The target was a bacterial YCII-related domain-containing protein: MAAHYLYRLQATRPMMLSEGPTPEEAAVIEQHSAYLRALADKGVVLFYGRTTNADETAFGIVVLGGESEDVARHIMGNDPSVRDGVMRAELYPFRIAYMARR

The starting binder was a nanobody, numbered sequentially along its chain: QVQLQESGGGLVQAGGSLRLSCAASGRIDSNTVMGWFRQAPGKEREFVATVSLLLDLTVYADFVKGRFTLSRDNAKNMVYLQMNSLKPEDTAVYYCGAVSIRPDGNGYRGKWYWGQGTQVTVSS

The predicted pose of the binder on its target:
């Protein structure tokens, strides 16, 4: 049974969300968005999103297909937001219990 | 520990093409991400295209919209950017960049290395 993985993202500077990113942070976030889109287009990322609150409890998630843990960790580490320290991330083994049709 | 040298910039008419080259030397490994960034006068540096060597994944900025293609020659440690259908808005200094990524928890931070840049000017 292939396991899925999820990584959770949180800003390393909480005020980035409440007051907006610096120009350097914004450039990294643009790369991050393009990275996730490219992975989603290849079917490696199943879906991704974030909470819309701006306080320190805000977080994003990235749900990965049934790759190995080692591959999932490389994907998380190569995420530009993690790579460049704009966000921190934690990886979890994950099970998709149900996905509604839309 | 990475040195980068760009070439291939120049003046071109709108609709034209240019091919940028980046020669990399020093410690290049599978954890290295390489790519192209650009900076127009008075604007922030922006990402154009990157490749993750480990993941064999190329990522493009939205404004590229299929006009640019990143390719590489691993034997020569070369990365190229083929730029087609150039527009005046593409006028900028183009920089080759590289960063090494370490696969360890949340410690995937590395140091970016930059070339000196090559000027691309697209006339209308």
């Amino acid at each position: 049974m292939a396991a899925h993985y999820l990584y959770r993202l949180q800003a390393t500077r909480p005020m980035m969300l409440s007051e907006g990113p610096t120009p350097e942070e914004a450039a990294v976030i643009e790369q991050h968005s393009a990275y996730l889109r490219a992975l989603a287009d290849k079917g490696v990322v199943l879906f991704y999103g974030r909470t819309t609150n701006a306080d320190e409890t805000a977080f994003g998630i990235v749900v990965l297909g049934g790759e190995s843990e080692d591959v999932a960790r490389h994907i998380m580490g190569n995420d530009p937001s993690v790579r460049d320290g704009v966000m921190r991330a934690e990886l979890y083994p994950f099970r998709i219990a149900y996905m509604a049709r839309r | 520990q990475v040195q980068l040298q760009e070439s291939g910039g120049g003046l071109v008419q709108a609709g034209g093409s240019l091919r940028l080259s980046c020669a990399a030397s020093g410690r290049i490994d599978s954890n290295t991400v390489m790519g192209w960034f650009r900076q127009a006068p008075g604007k922030e540096r922006e990402f154009v295209a990157t490749v993750s060597l480990l993941l064999d994944l190329t990522v493009y900025a939205d404004f590229v919209k299929g006009r640019f293609t990143l390719s590489r020659d691993n034997a020569k440690n070369m990365v190229y950017l083929q730029m087609n259908s150039l527009k005046p808005e593409d006028t900028a200094v183009y920089y080759c960049g590289a960063v090494s990524i370490r696969p360890d928890g949340n410690g995937y931070r590395g140091k970016w290395y930059w070339g000196q840049g090559t000027q691309v000017t697209v006339s209308s």

All structures and outcomes described here were computed, not measured.

## Design 1: V59Y

The substitution V59Y, in the binder's CDR2, made predicted affinity fall sharply relative to the start. Valine had rested against A34 and Y35 on a target helix, whereas the tyrosine variant could not be placed reliably. The space beside this helix was probably too shallow for an aromatic ring.

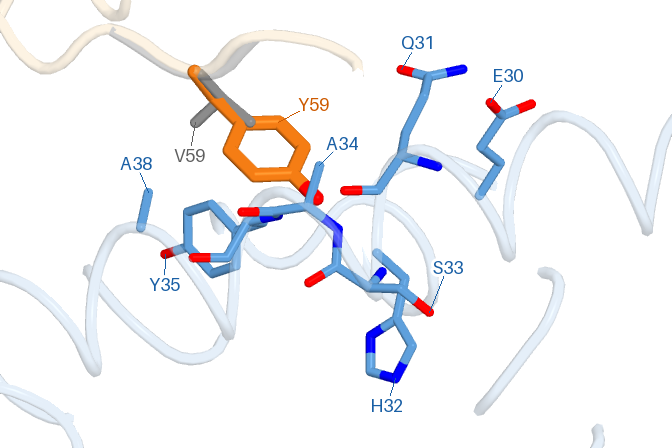
V59Y overlaid on the earlier pose, with the old side chain gray, the new one orange and target residues, including A34 and Y35, blue. Dashes in these pictures mark polar contacts in a single prediction; the description keeps to bonds found in a majority of the models.

## Design 2: L54H and G110E

Combining L54H in CDR2 with G110E in CDR3 was predicted to impair binding severely. Binder L54 had leaned on target H74, and G110 had grazed target R83. No dependable binding mode emerged afterward, so the loss of leucine could not be separated from the addition of a charged side chain.

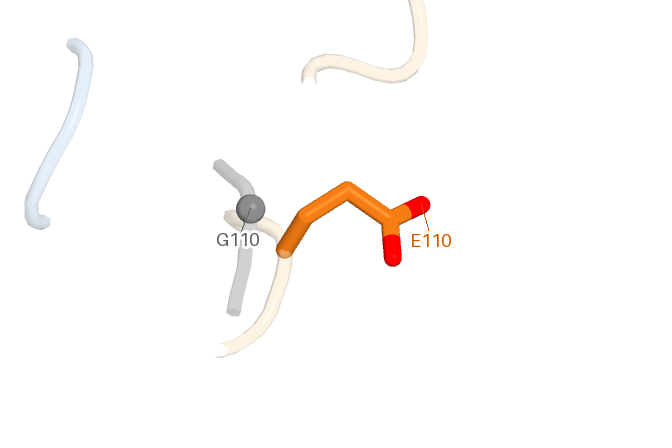
G110E overlaid on the earlier pose, with no target residue near enough to draw.

## Design 3: G105A and Y108G

With G105A and Y108G, both in CDR3, the binder underperformed the start in silico. The Y108 ring had covered target G77 and V82, while glycine only brushed target V82 and R83. Binder position 105 made no lasting contact in either form, leaving the missing ring as the likelier cause.

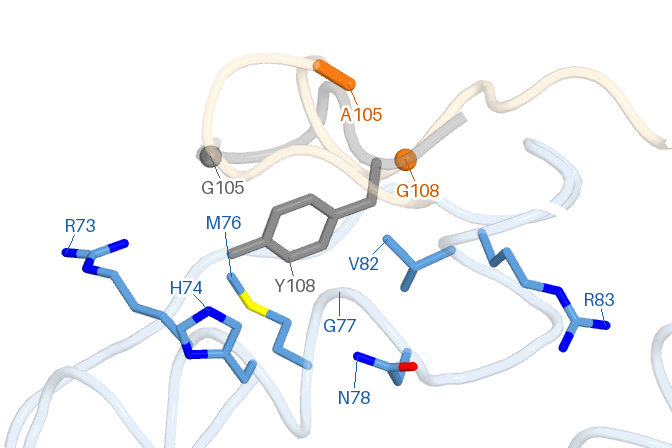
Y108G and G105A, shown with target G77, V82 and R83.

## Design 4: L57Y

Predicted affinity decreased steeply with L57Y in CDR2. Leucine had nestled among target Y35, L39 and K42, a helical patch offering a ring, a branched aliphatic group and the hydrocarbon stem of a lysine. Tyrosine gave no credible complex, perhaps because its rigid ring fitted this patch poorly.

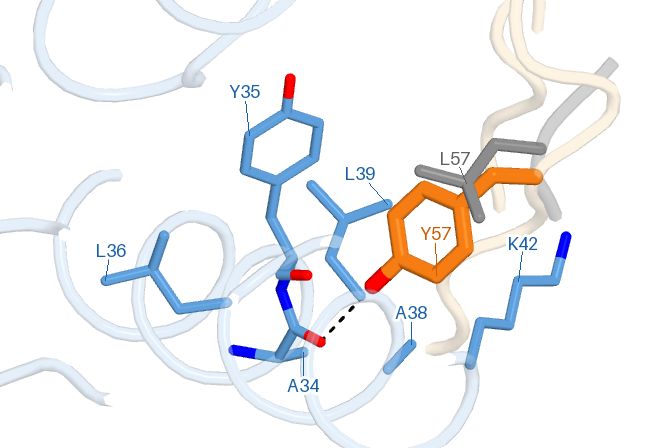
L57Y beside target Y35, A38, L39 and K42.

## Design 5: L57M

At the same position, L57M was predicted to be very harmful. Leucine's contacts with target Y35, L39 and K42 gave way to an uncertain placement. Since methionine is also nonpolar and similar in size, the patch seemed to favor leucine's branched shape over hydrophobicity alone.

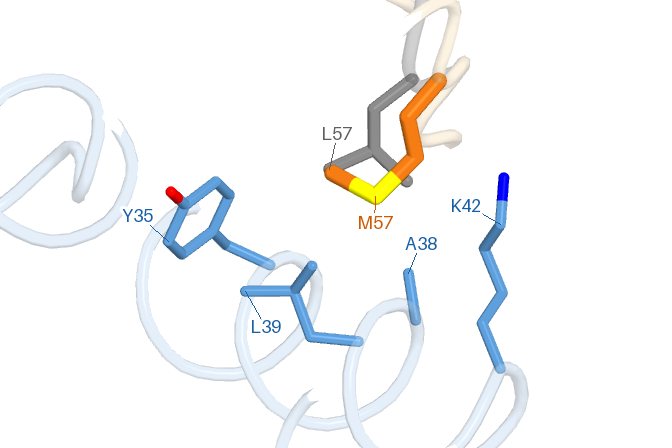
L57M among target Y35, A38, L39 and K42.

## Design 6: I101V

Predicted affinity rose with I101V in CDR3, and this design replaced the start as the running best. Isoleucine had lain against target N78 and R83; valine kept both partners and added target G77. Being one carbon smaller may have let it settle closer to the helix in this setting.

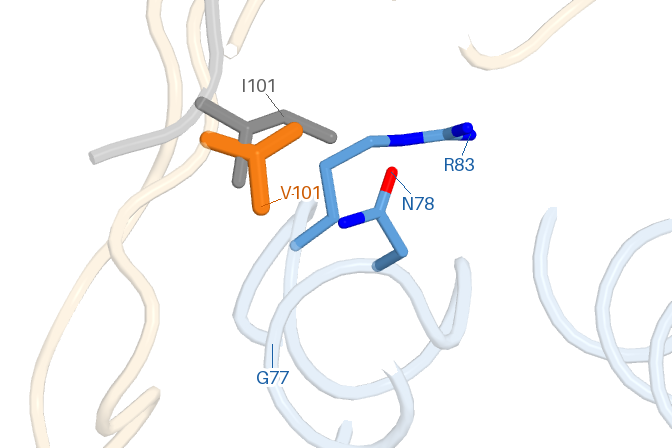
I101V next to target G77, N78 and R83.

## Design 7: S52D and T58I

The CDR2 pair S52D and T58I was predicted to improve binding, and both were carried forward. Binder S52 had hydrogen-bonded to target N78, whereas aspartate lay against target H74 and bonded to it instead. Binder position 58, previously without a stable partner, now grazed target A38, while binder L55 lost contact with target N78. A carboxylate suits a histidine donor, but the two substitutions could not be credited separately.

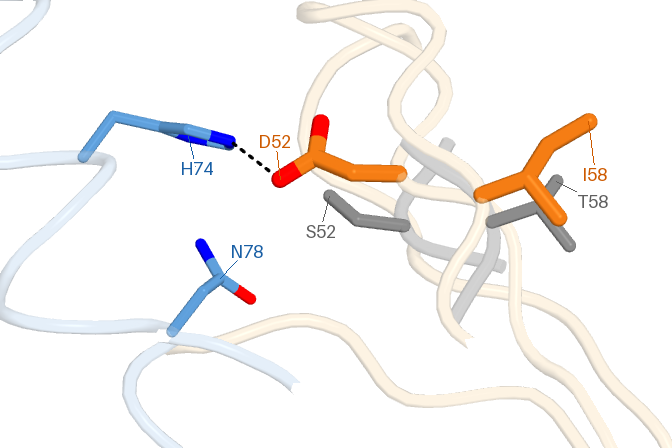
S52D and T58I, shown with target H74 and N78.

## Design 8: D56T and Y108H

Introducing D56T in CDR2 and Y108H in CDR3 made predicted affinity fall. Binder position 56 only skimmed target K42 before and after. Tyrosine had spread across target M76, G77 and V82, but histidine merely brushed target R83. A new contact between binder R109 and target D84 apparently did not compensate.

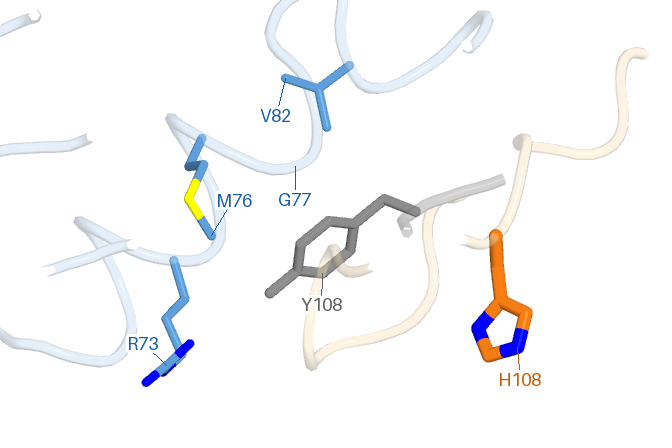
Y108H near target M76, G77 and V82.

## Design 9: V101I

The CDR3 reversion V101I was predicted to be harmless but brought no gain, so the running best kept valine. Isoleucine retained target G77 and N78 while losing R83. Valine's earlier advantage thus seemed to depend on the surrounding sequence, for reasons the contacts did not reveal.

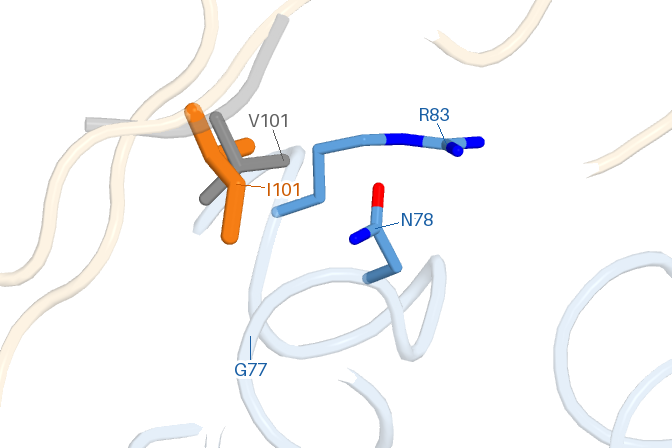
V101I beside target G77, N78 and R83.

## Design 10: D52S and L55F

A design carrying D52S and L55F in CDR2 greatly underperformed the running best in silico. Serine moved the hydrogen bond from target H74 back to N78. Phenylalanine reached target H74, I75 and N78, where leucine had met only H74. Contacts appeared elsewhere too, but binder L57 and V59 both lost target A38, and binder Y108 lost target M76. The pair may have shifted the binder away from a better fit.

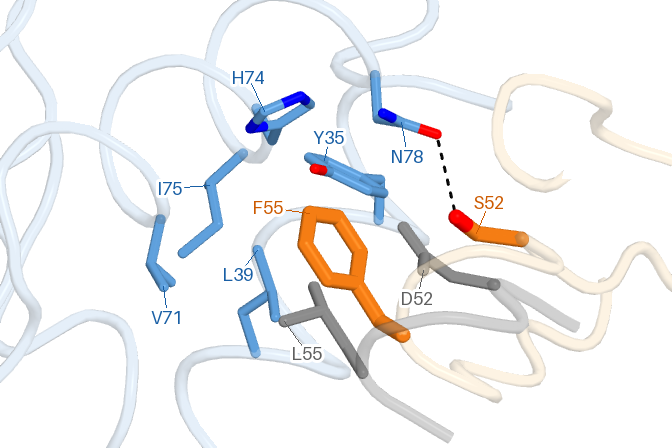
L55F and D52S, shown with target H74, I75 and N78.

## Design 11: S30N

Predicted affinity held steady with S30N in CDR1, which was not retained. Serine and asparagine each made only glancing contact with target H74, consistent with a peripheral position that accepted either small polar residue.

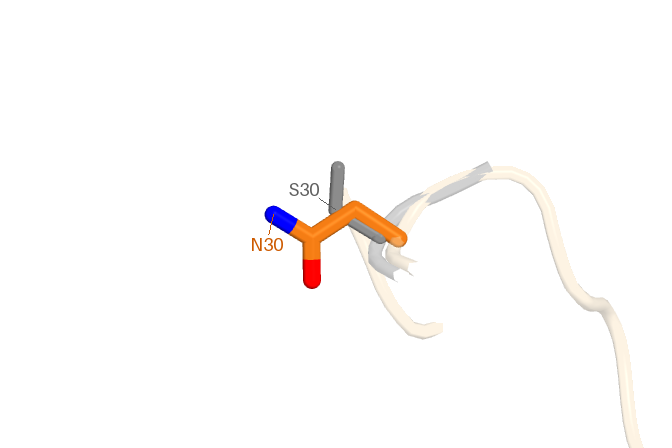
S30N, with no target residue close enough to draw.

## Design 12: V101G and Y108G

Together, V101G and Y108G in CDR3 left predicted affinity about level, and neither was kept. Binder position 101 traded its contacts with target G77, N78 and R83 for a backbone hydrogen bond to N78. Position 108 gave up its hold on target M76, G77 and V82, only skimming V82 and R83. Meanwhile, binder N31 gained hydrogen bonds to target H74 and N78, and binder V33 met N78. These CDR1 contacts may have offset the missing side chains.

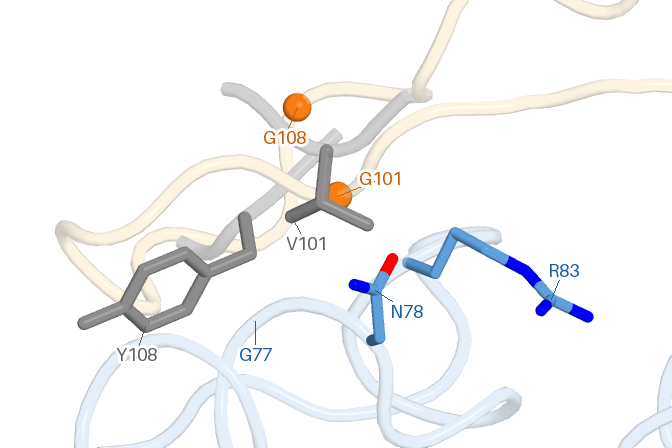
Y108G and V101G with target G77, N78 and R83, the old binder overlaid on the new pose.

## Design 13: L55H and G110K

Pairing L55H in CDR2 with G110K in CDR3 was predicted to be highly harmful. Binder L55 had rested on target H74, and G110 had lightly touched target R83; the variant had no trustworthy placement. Either a polar ring replacing leucine or a positive charge near arginine could have been responsible.

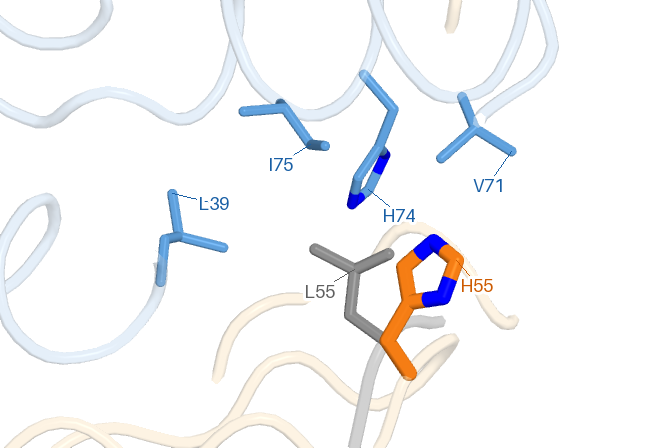
L55H overlaid on the earlier pose, near target L39, V71, H74 and I75.

## Design 14: D52N and L57K

The CDR2 substitutions D52N and L57K caused a large decrease in predicted affinity. Aspartate had bonded to target H74, and leucine had sat among target Y35, A38, L39 and K42. The new complex was too uncertain to interpret, although neutralizing the histidine's partner and charging a largely nonpolar contact were both plausible costs.

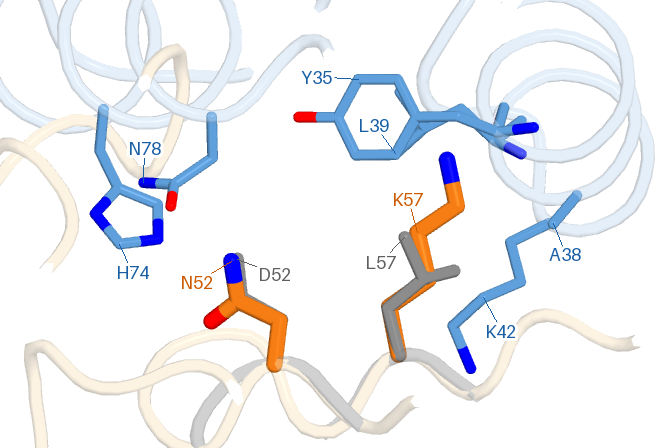
L57K and D52N overlaid on the earlier pose, with target Y35, L39, K42 and H74.

## Design 15: D52T and R109Q

With D52T in CDR2 and R109Q in CDR3, predicted affinity fell far below that of the running best. No reliable arrangement was found. Binder D52 had hydrogen-bonded to target H74, whereas R109 had scarcely reached target R83, which pointed tentatively to the loss of aspartate.

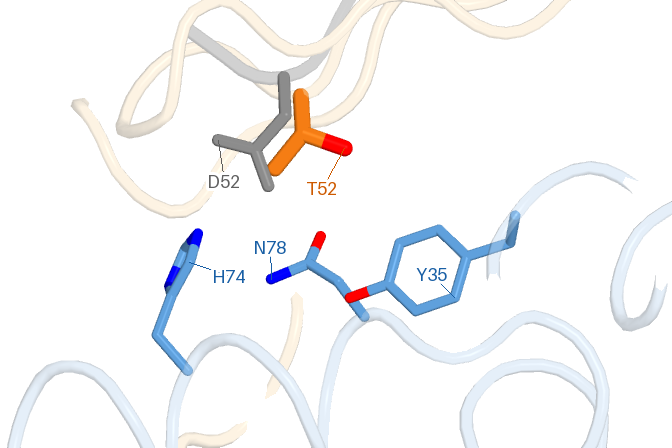
D52T beside target Y35, H74 and N78.

## Design 16: L55K

On its own, L55K in CDR2 was predicted to impair binding greatly. Leucine had lain against target H74, near the nonpolar target residues L39, V71 and I75, and the lysine variant found no convincing position. These surroundings probably accommodated a charge poorly.

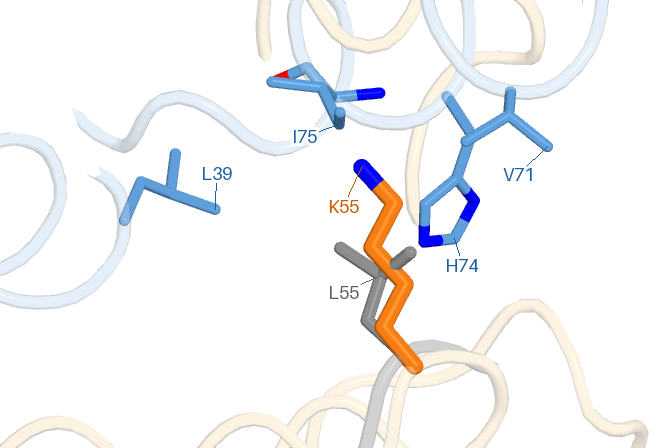
L55K overlaid on the earlier pose, among target L39, V71, H74 and I75.

## Design 17: L54G and L57T

The binder bearing L54G and L57T in CDR2 underperformed in silico by a wide margin. L54 had met target H74, and L57 had covered target Y35, A38, L39 and K42. The variant's contacts could not be established, but shrinking both leucines presumably removed too much nonpolar surface.

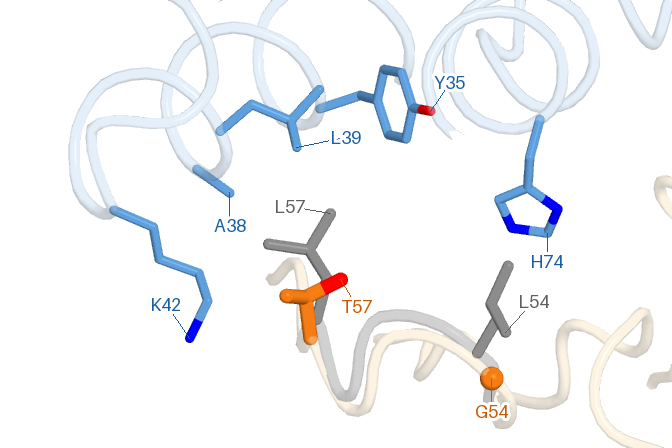
L57T and L54G overlaid on the earlier pose, with target Y35, L39, K42 and H74.

## Design 18: V33T and S100T

Predicted affinity increased with V33T in CDR1 and S100T in CDR3, and both entered the running best. Binder position 33 still only grazed target N78 and R83, and position 100 still had no lasting partner. Elsewhere, binder N31 gained a hydrogen bond to target H74 and binder W112 settled against target D84, while binder V59 lost target A38. The benefit appeared indirect, possibly through loop positioning, and could not be assigned to either substitution.

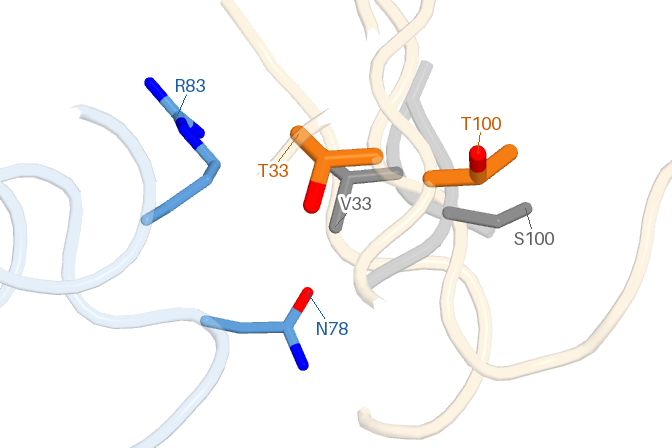
V33T and S100T, shown with target N78 and R83.

## Design 19: D52S and V101I

Restoring two starting residues, through D52S in CDR2 and V101I in CDR3, was predicted to be harmful, and the running best stood. Serine bonded to target N78 in place of H74, while isoleucine kept valine's partners, target G77, N78 and R83. New contacts from binder T33 to target N78 and binder L55 to target I75 did not make up the difference. Since V101I alone had been neutral earlier, losing aspartate was the more likely cause.

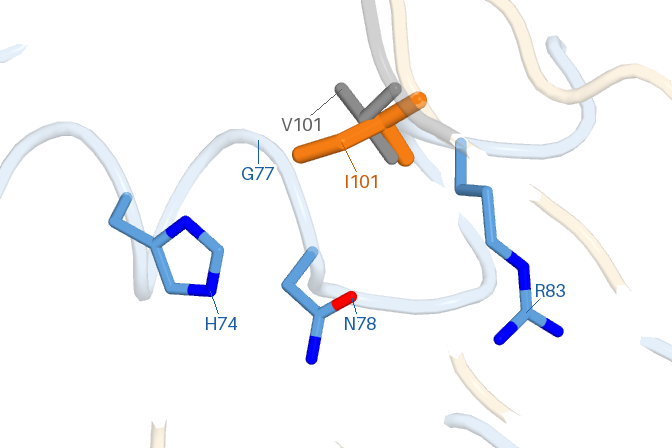
V101I with target H74, G77, N78 and R83.

## What the predictions favored

The best overall was design 18, which carried V33T, S52D, T58I, S100T and I101V and far outperformed the start in silico: QVQLQESGGGLVQAGGSLRLSCAASGRIDSNTTMGWFRQAPGKEREFVATVDLLLDLIVYADFVKGRFTLSRDNAKNMVYLQMNSLKPEDTAVYYCGAVTVRPDGNGYRGKWYWGQGTQVTVSS

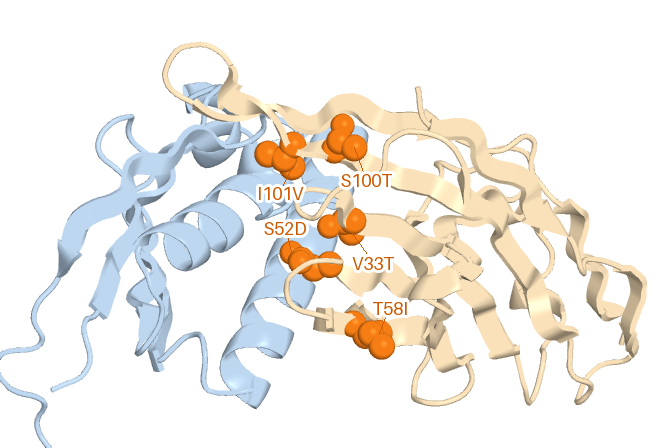
The whole final complex, with the target pale blue, the binder pale orange and side chains differing from the start as orange spheres.

In the confidently modelled final complex, the binder engaged two largely helical stretches of the target. On the first, binder L57 covered target Y35, A38, L39 and K42, binder V59 met target A34 and Y35, and framework F47 met target E30 and Q31. The predictions favored branched aliphatic side chains here, with leucine at 57 and valine at 59.

On the second, target H74 was surrounded by binder L54 and L55 and hydrogen-bonded to binder N31 and D52. The predictions favored keeping both leucines and the aspartate, although positions 52 and 54 were never changed alone. Further along, binder V99, V101 and W112 gathered around target R83, the G110 backbone bonded to that of R83, and W112 bonded to target D84. Valine at binder position 101 and tyrosine at 108, over target M76 and G77, were the safer choices, though glycine at both together was tolerated.

The predictions argued against aromatic rings at binder positions 55, 57 and 59, methionine at 57, lysine at 55, and, less certainly, other polar replacements for the CDR2 leucines or a charge at 110. Overall, they favored a closely fitted aliphatic surface with hydrogen-bonding partners for target H74.